The target is a DUF2231 domain-containing protein from Nocardiaceae.

Target sequence: MTIKQALDSLETASFLDGPSDAIHGVLAPAVADSAVGSALHGRWIGHPIHPALVTVTIGSWTSAVALDLVKNQSRAAKIVVALGLASAPPAIATGWADWSTMNTVQRRVGIIHAASNATGVFLFLGSYLRRRKQTDGVAKALAAAGLAAAGLGGLIGGHLAYSTPGSEAESEARHRLPS

Starting minibinder sequence: DDKDARVVALMLRADFLTYILQQEAAEKYLEKKEKHGVSDDDELDFIFNLYAIPIIVHFSFVIDVIN

Here is the predicted structure of the unmutated complex.
Amino acid sequence: MTIKQALDSLETASFLDGPSDAIHGVLAPAVADSAVGSALHGRWIGHPIHPALVTVTIGSWTSAVALDLVKNQSRAAKIVVALGLASAPPAIATGWADWSTMNTVQRRVGIIHAASNATGVFLFLGSYLRRRKQTDGVAKALAAAGLAAAGLGGLIGGHLAYSTPGSEAESEARHRLPS
Amino acid sequence: DDKDARVVALMLRADFLTYILQQEAAEKYLEKKEKHGVSDDDELDFIFNLYAIPIIVHFSFVIDVIN
Repeated sequence: MTIKQALDSLETASFLDGPSDAIHGVLAPAVADSAVGSALHGRWIGHPIHPALVTVTIGSWTSAVALDLVKNQSRAAKIVVALGLASAPPAIATGWADWSTMNTVQRRVGIIHAASNATGVFLFLGSYLRRRKQTDGVAKALAAAGLAAAGLGGLIGGHLAYSTPGSEAESEARHRLPS
Repeated sequence: DDKDARVVALMLRADFLTYILQQEAAEKYLEKKEKHGVSDDDELDFIFNLYAIPIIVHFSFVIDVIN
């Protein structure tokens, strides 16, 4: 099984449709045609906000793990763990707003993406809380595991954005190609 | 303190640069997909490049923090 085939298989996770429909039923009306929905989608700046926020979260956490490998940089690592955690709430909010406009297949992939990222957030939170006392091997292991979960979330998010049926990229590509 | 503020500023700069470079890569990939089509190998190469950009930029950030 290739990586592409594994990512495509997430689209068939129909057991998620019950929970997905329940969440969508709450979020879609709250986001649709509202000033809050417009702000969360980044319509006021002309660009999606969620990818930019995720870049801050994942980039900061990538650097945290890298700094954990360097002597005498435990304070810098703690700071950038915190920066990733501070950027996570708006990344989560914008992610759910984007998710609320998706079709059933996209929502399956999106929930798995969210679960992977949530795992990463909790692992980094645990790492940060431990770093408040002292940065030890456990704090570094929690960060490494958190980055792995967030990296997996990023891979799934890329599939969701560019390859999942119904994505804007897939819809435009299919309409532009001659049959 | 001043050292902490420097770390935050350098980190945000690295994150912003990563975002710009990734958006440029995505635009090129989407243009290829629309005009020529893409293979499974092309998609995997694109995904790999998306991960390579943050690795390179954050390596530079680590060097800047050390110095």

Nothing was measured in a lab: every structure and outcome below came from computational prediction.

## Step 1: Y19H

The edit Y19H replaced a tyrosine on the binder's first helix that lay against target residues P51, A52 and T55. The predicted verdict was neutral for binding, so the starting sequence remained the working design. Histidine touched the same three residues, which suggests that a smaller ring could cover this patch adequately.

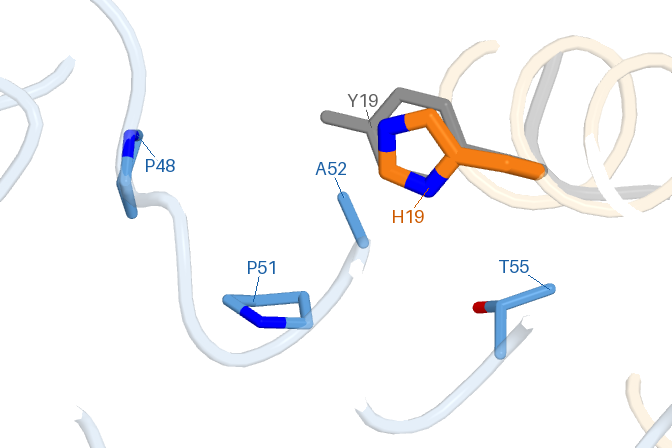
Y19H is shown near target P48, P51, A52 and T55, with the old side chain gray, the new one orange and target residues blue. The close-ups each come from a single predicted structure, whose polar contacts are dashed; the text follows the consensus of the predictions, so the two can differ.

## Step 2: D15N and P54Q

Binder D15, on the first helix, touched target V56 and G59 and hydrogen-bonded to S60, while binder P54, on the second, had no steady contact. With D15N and P54Q applied, predicted binding was enhanced, and both edits entered the working design.

N15 hydrogen-bonded to target S60 and the backbone of V56, and Q54 reached target I58. Elsewhere, binder D40 and E43 gained salt bridges to target K4, and binder Y51 stopped packing against target L155. Removing a charge from a largely nonpolar site may have helped, as may removing a proline from a helix, but neither edit was tested alone.

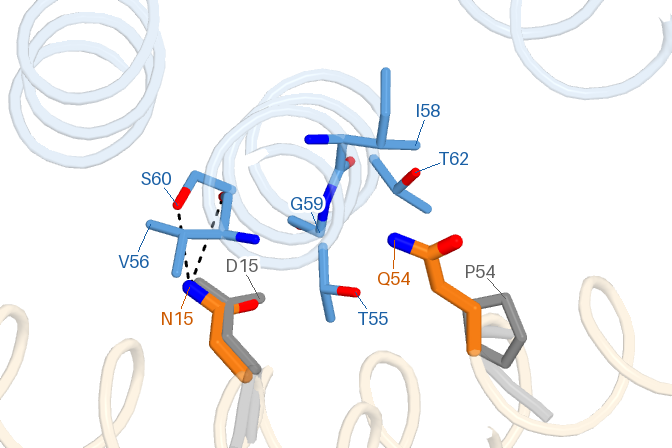
D15N and P54Q are shown with target V56, I58, G59 and S60.

## Step 3: E34D

E34D shortened an acidic side chain on the binder's first helix that had no lasting contact with the target. When the edit was made, predicted binding stayed put, and E34 was retained. Aspartate found no partner either, so there was probably little to gain or lose.

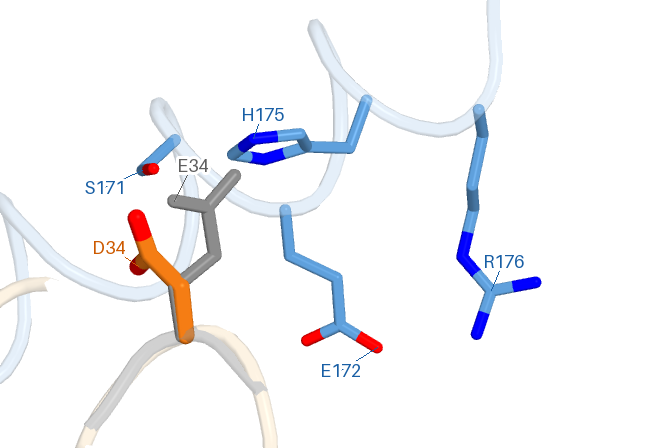
E34D is shown with target S171, E172, H175 and R176.

## Step 4: V8I and I20Q

On the binder's first helix, V8 only grazed target I79, and I20 made no steady contact. With V8I and I20Q in place, the binder was predicted to match the working design, and neither was kept. The longer I8 settled against target I79, while Q20 stayed out of the interface. A little more hydrophobic contact was apparently not enough to matter.

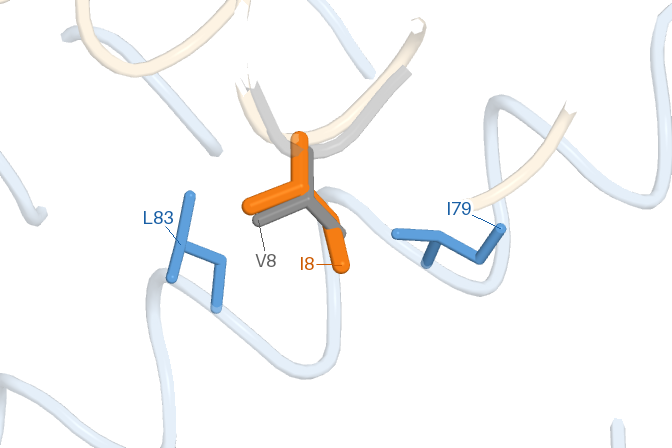
V8I is shown with target I79 and L83.

## Step 5: K33Y

K33Y replaced a first-helix lysine that formed a salt bridge with target E170 and a hydrogen bond to the backbone of target Y162. The computed verdict was neutral for binding, and K33 stayed. Tyrosine held no steady contact, implying that the lysine's bonds added little, as is common where water competes for polar groups.

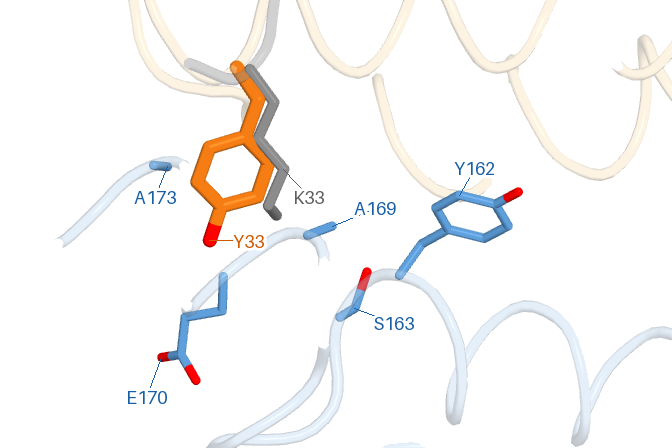
K33Y is shown with target Y162, A169, E170 and A173.

## Step 6: E43Q

Binder E43, on the second helix, paired with the charge of target K4 and hydrogen-bonded to target H159 and S163. With E43Q applied, modelled binding was maintained, and the working design was left alone. Glutamine preserved only the bond to S163, so the other two interactions appeared dispensable.

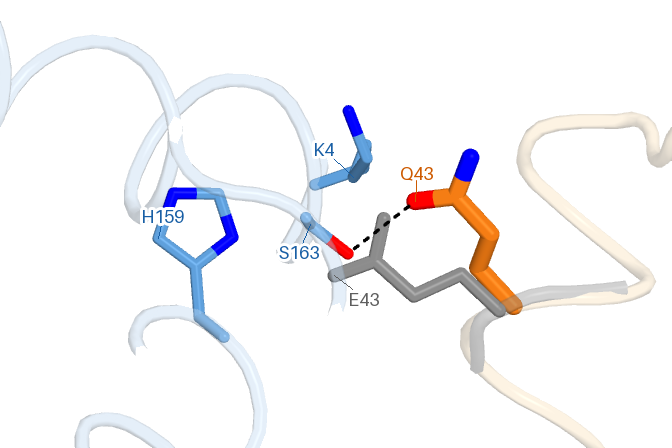
E43Q is shown with target K4, H159 and S163.

## Step 7: Y19F and H58L

Binder Y19 rested on target A52 and T55, and binder H58, on the second helix, touched target G59 and bonded to its backbone. Making Y19F and H58L left predicted binding about where it was, and neither was carried forward.

F19 covered target P51, A52 and T55, while L58 lay against target T62, S63 and A66. Binder M11 gained contact with target G59, but binder E43 and I47 lost target H159 and G158, respectively. The tyrosine hydroxyl seemed unnecessary, and leucine's packing may have offset the lost hydrogen bond, although paired edits can mask each other.

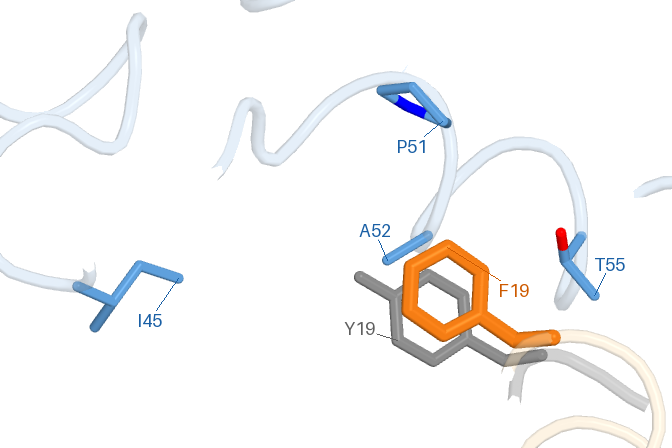
Y19F is shown with target I45, P51, A52 and T55.

## Step 8: M11T and N15W

On the binder's first helix, M11 nestled among target S60, S63, V80 and L83, and N15 hydrogen-bonded to target V56 and S60. With M11T and N15W in place, the binder underperformed the working design in the prediction, and both edits were dropped.

T11 no longer reached target S63. W15 gave up both of the asparagine's bonds and bonded instead to target T55 and the backbone of A52. Binder Y19 lost contact with T55, although binder H58 and V62 gained target T62 and A66. The bulky tryptophan may have crowded its neighbor, or the short, branched threonine may have filled its site poorly; the two effects could not be separated.

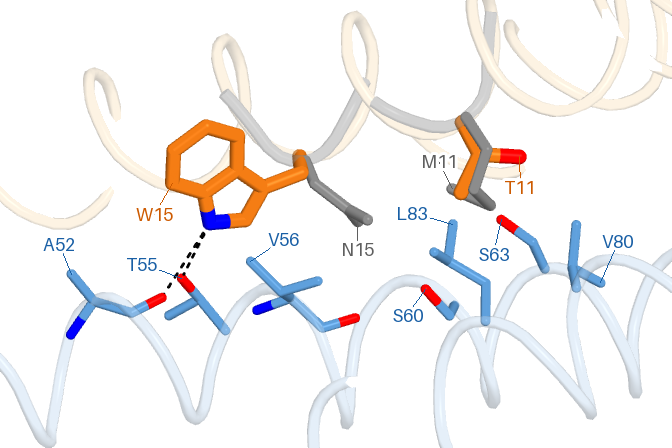
M11T and N15W are shown with target A52, T55, V56, S60, S63, V80 and L83.

## Step 9: D4Q

D4Q neutralized an aspartate near the start of the binder's first helix that formed a salt bridge with target R75 and touched I79. The edit was predicted to destabilize binding and was discarded. Glutamine still touched I79 but could not form the salt bridge. This charge pair therefore seemed to matter, unlike those removed from binder positions 33 and 43.

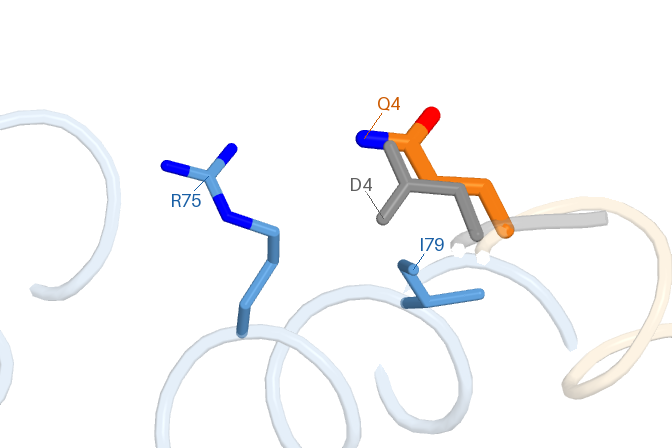
D4Q is shown with target R75 and I79.

## Step 10: I47Q

Binder I47, on the second helix, lay against target L155 and G158. With I47Q applied, binding was expected to be stronger, and the edit joined the working design. Glutamine kept both contacts and added a hydrogen bond to the backbone of L155. Glycine leaves the nearby main chain of a helix accessible, which probably let the amide find a partner that isoleucine could not use.

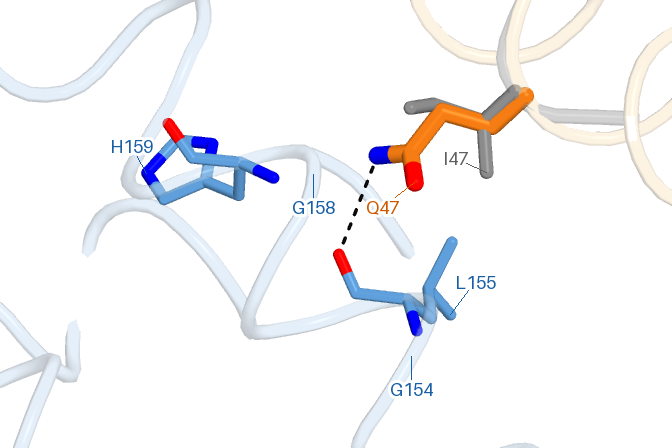
I47Q is shown with target G154, L155, G158 and H159.

## Step 11: Q47H

Q47H exchanged the binder's new glutamine, which touched target L155 and G158 and bonded to the L155 backbone, for a polar ring. When this edit was made, predicted binding went down, so Q47 stayed.

Histidine preserved the packing but lost the backbone bond, and binder E43 lost its bond to target H159. Since that second loss had been tolerated in step 6, the likelier cause was a rigid ring unable to place its donor where the flexible glutamine could.

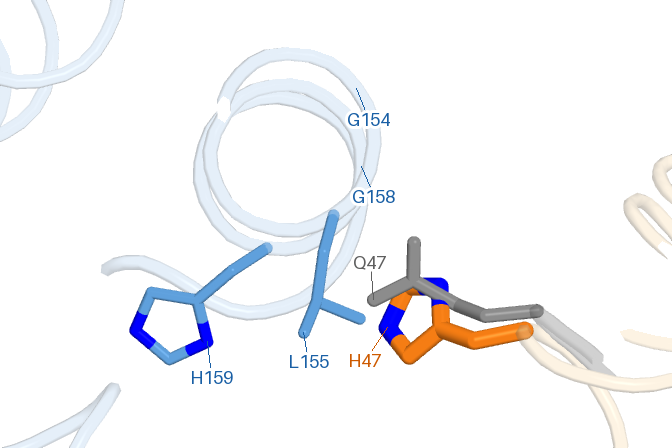
Q47H is shown with target G154, L155, G158 and H159.

## Step 12: Y19V and E43D

Binder Y19 covered target P51, A52 and T55, and binder E43 engaged target K4, H159 and S163. With Y19V and E43D in place, the binder was computed to be level with the working design, and neither was adopted.

V19 retained A52 and T55, and D43 only S163. Binder L12 and A26 lost target L83 and Y162, and binder Q47 lost its backbone bond. Meanwhile, binder Q22 and Q54 gained hydrogen bonds to target T55, and Q54 touched target G59. These gains may have balanced the losses, so the value of the Q47 bond probably depended on its surroundings.

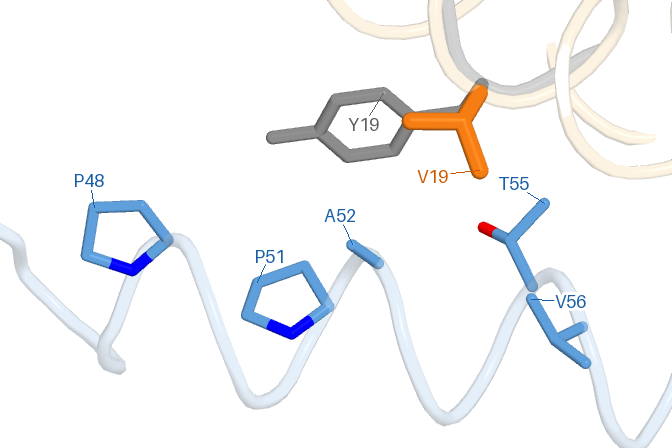
Y19V is shown with target P48, P51, A52, T55 and V56.

## Step 13: D40N

D40N removed the charge from a second-helix aspartate that formed a salt bridge with target K4. The modelled effect on binding was neutral, and D40 remained. Asparagine still leaned on K4 without the bridge, perhaps at little cost because binder E43 offered the same lysine another acidic partner.

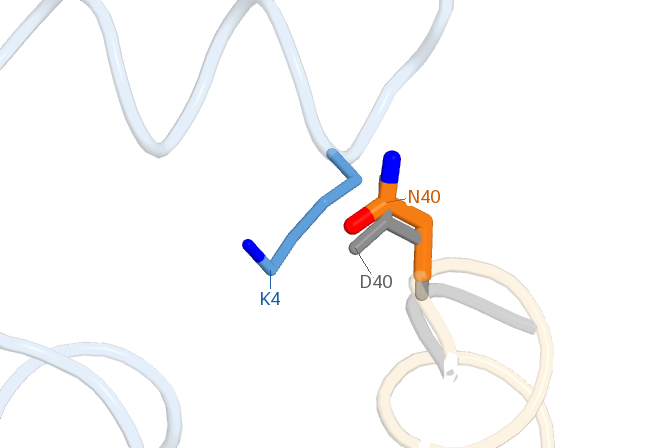
D40N is shown with target K4.

## Step 14: D40L and Q54H

Binder D40 paired with target K4, while binder Q54 only brushed target I58, G59 and T62. With D40L and Q54H applied, predicted binding was reduced, and the pair was set aside.

L40 touched K4, whose salt bridge passed to binder D41, and H54 rested on I58. Binder N15 gained target G59, but binder Y19, A26 and E43 lost packing against target P51, Y162 and K4, respectively. Step 13 argued against the lost charge as the sole cause. The scattered losses suggested a shift in the binder's seating, which either edit could have produced.

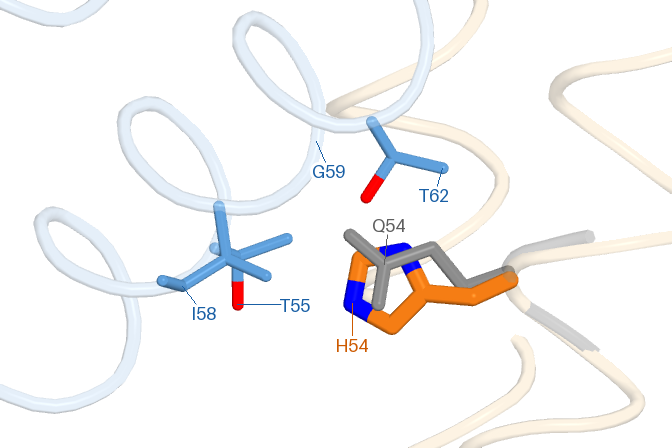
Q54H is shown with target T55, I58, G59 and T62.

## Step 15: Y51F

Y51F took the hydroxyl from a second-helix tyrosine that touched target G151 and hydrogen-bonded to the backbones of G151 and L155. Once the edit was made, computed binding held steady, and Y51 was retained. Phenylalanine had no persistent target contact, and the contacts did not explain why that loss was tolerated.

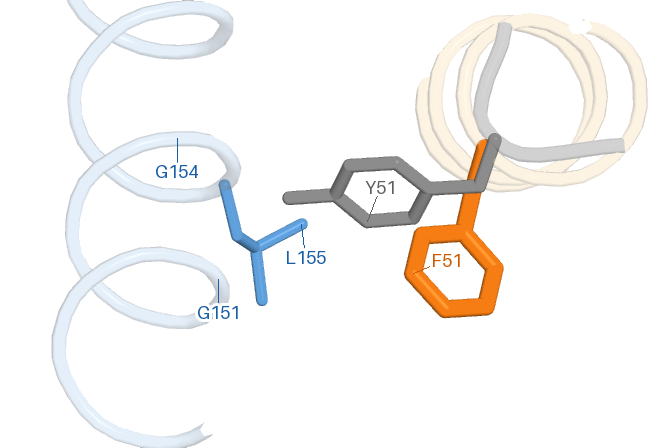
Y51F is shown with target G151, G154 and L155.

## Step 16: H58S

Binder H58 sat against target G59 and hydrogen-bonded to its backbone and to target S63. With H58S in place, the binder was predicted to outperform the working design, and the edit was carried forward.

Serine let go of G59 but bonded to S63 and fitted against it. Binder N15, Q54 and F61 gained packing against target G59, T62 and V80, respectively. A small side chain probably let the helices settle closer to the target, which would also fit the lack of gain when the larger leucine was tried in step 7.

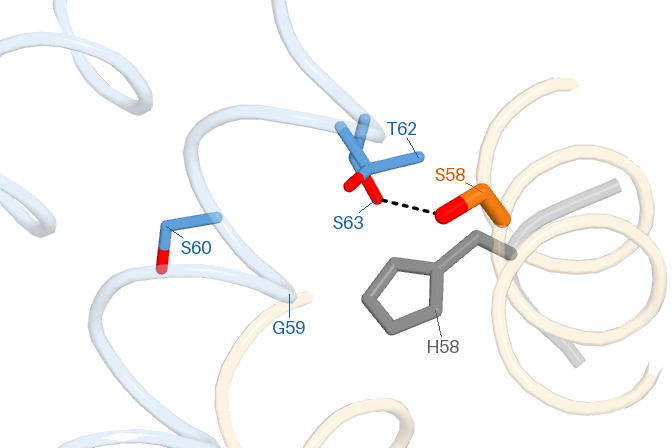
H58S is shown with target G59, S60, T62 and S63.

## Step 17: Y51F

Y51F was tried again, now alongside S58, with the binder's tyrosine still bonded to the backbones of target G151 and L155. The predicted verdict was neutral for binding, and the edit was not kept. This time phenylalanine lay against L155. Both tests suggested that the hydroxyl's bonds were optional.

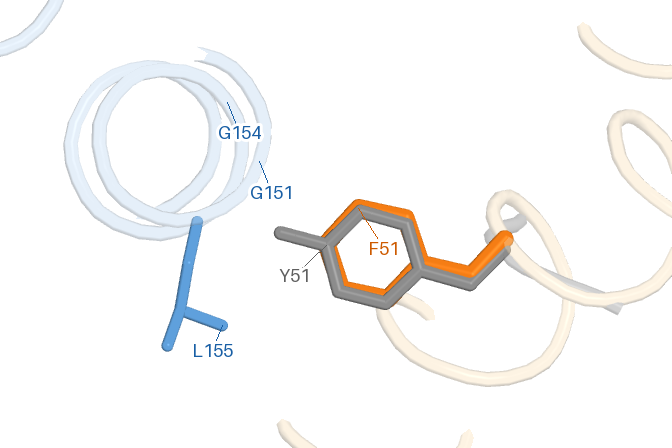
Y51F is shown with target G151, G154 and L155.

## Step 18: K33Y

Binder K33 still paired with target E170 and bonded to the backbone of target Y162. With K33Y applied, binding was expected to be maintained, and the working design kept its lysine. Tyrosine now lay along target A169, E170 and A173. Since the outcome was the same in step 5 without that packing, this position probably contributed little either way.

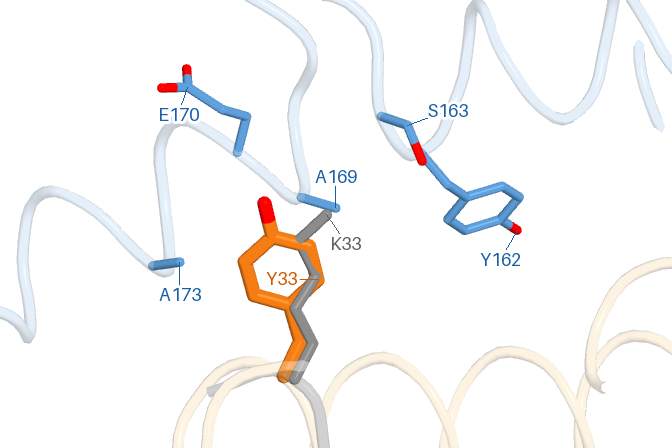
K33Y is shown with target Y162, A169, E170 and A173.

## The final design and the target's preferences

The best design carried D15N, I47Q, P54Q and H58S. It was predicted to bind far better than the starting design, and its interface was modelled with confidence.

Final sequence: DDKDARVVALMLRANFLTYILQQEAAEKYLEKKEKHGVSDDDELDFQFNLYAIQIIVSFSFVIDVIN

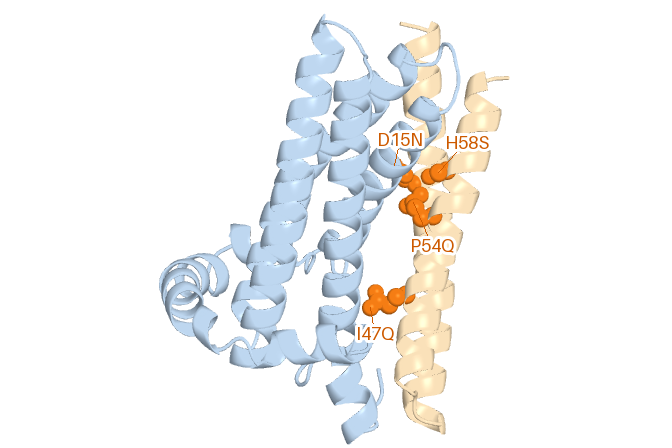
The whole final complex is shown with the target pale blue, the binder pale orange and the side chains that differ from the start as orange spheres.

The predictions favored two binder helices that combined hydrophobic packing with neutral polar side chains facing the target's glycine-containing helices. The clearest preferences came from single edits: an acidic residue at binder position 4 for target R75, glutamine at 47 for the backbone of target L155, and a small serine at 58 for target S63. Asparagine at binder position 15, facing target V56 and S60, and glutamine at 54, facing target T62, were favored as a pair.

Around these, binder M11 and F61 packed near target S63 and V80, and binder A26, L30 and F46 gathered around target Y162, although none was tested alone. Binder positions 19, 33, 40, 43 and 51 tolerated substitution, often despite losing a hydrogen bond or salt bridge.

The predictions disfavored neutralizing binder position 4, placing histidine at 47, and the pairs M11T with N15W and D40L with Q54H. Three of those four setbacks put a ring where an amide had been, so the modelled preference at binder positions 15, 47 and 54 was for slender, uncharged hydrogen-bonding side chains, with aromatic bulk probably best avoided.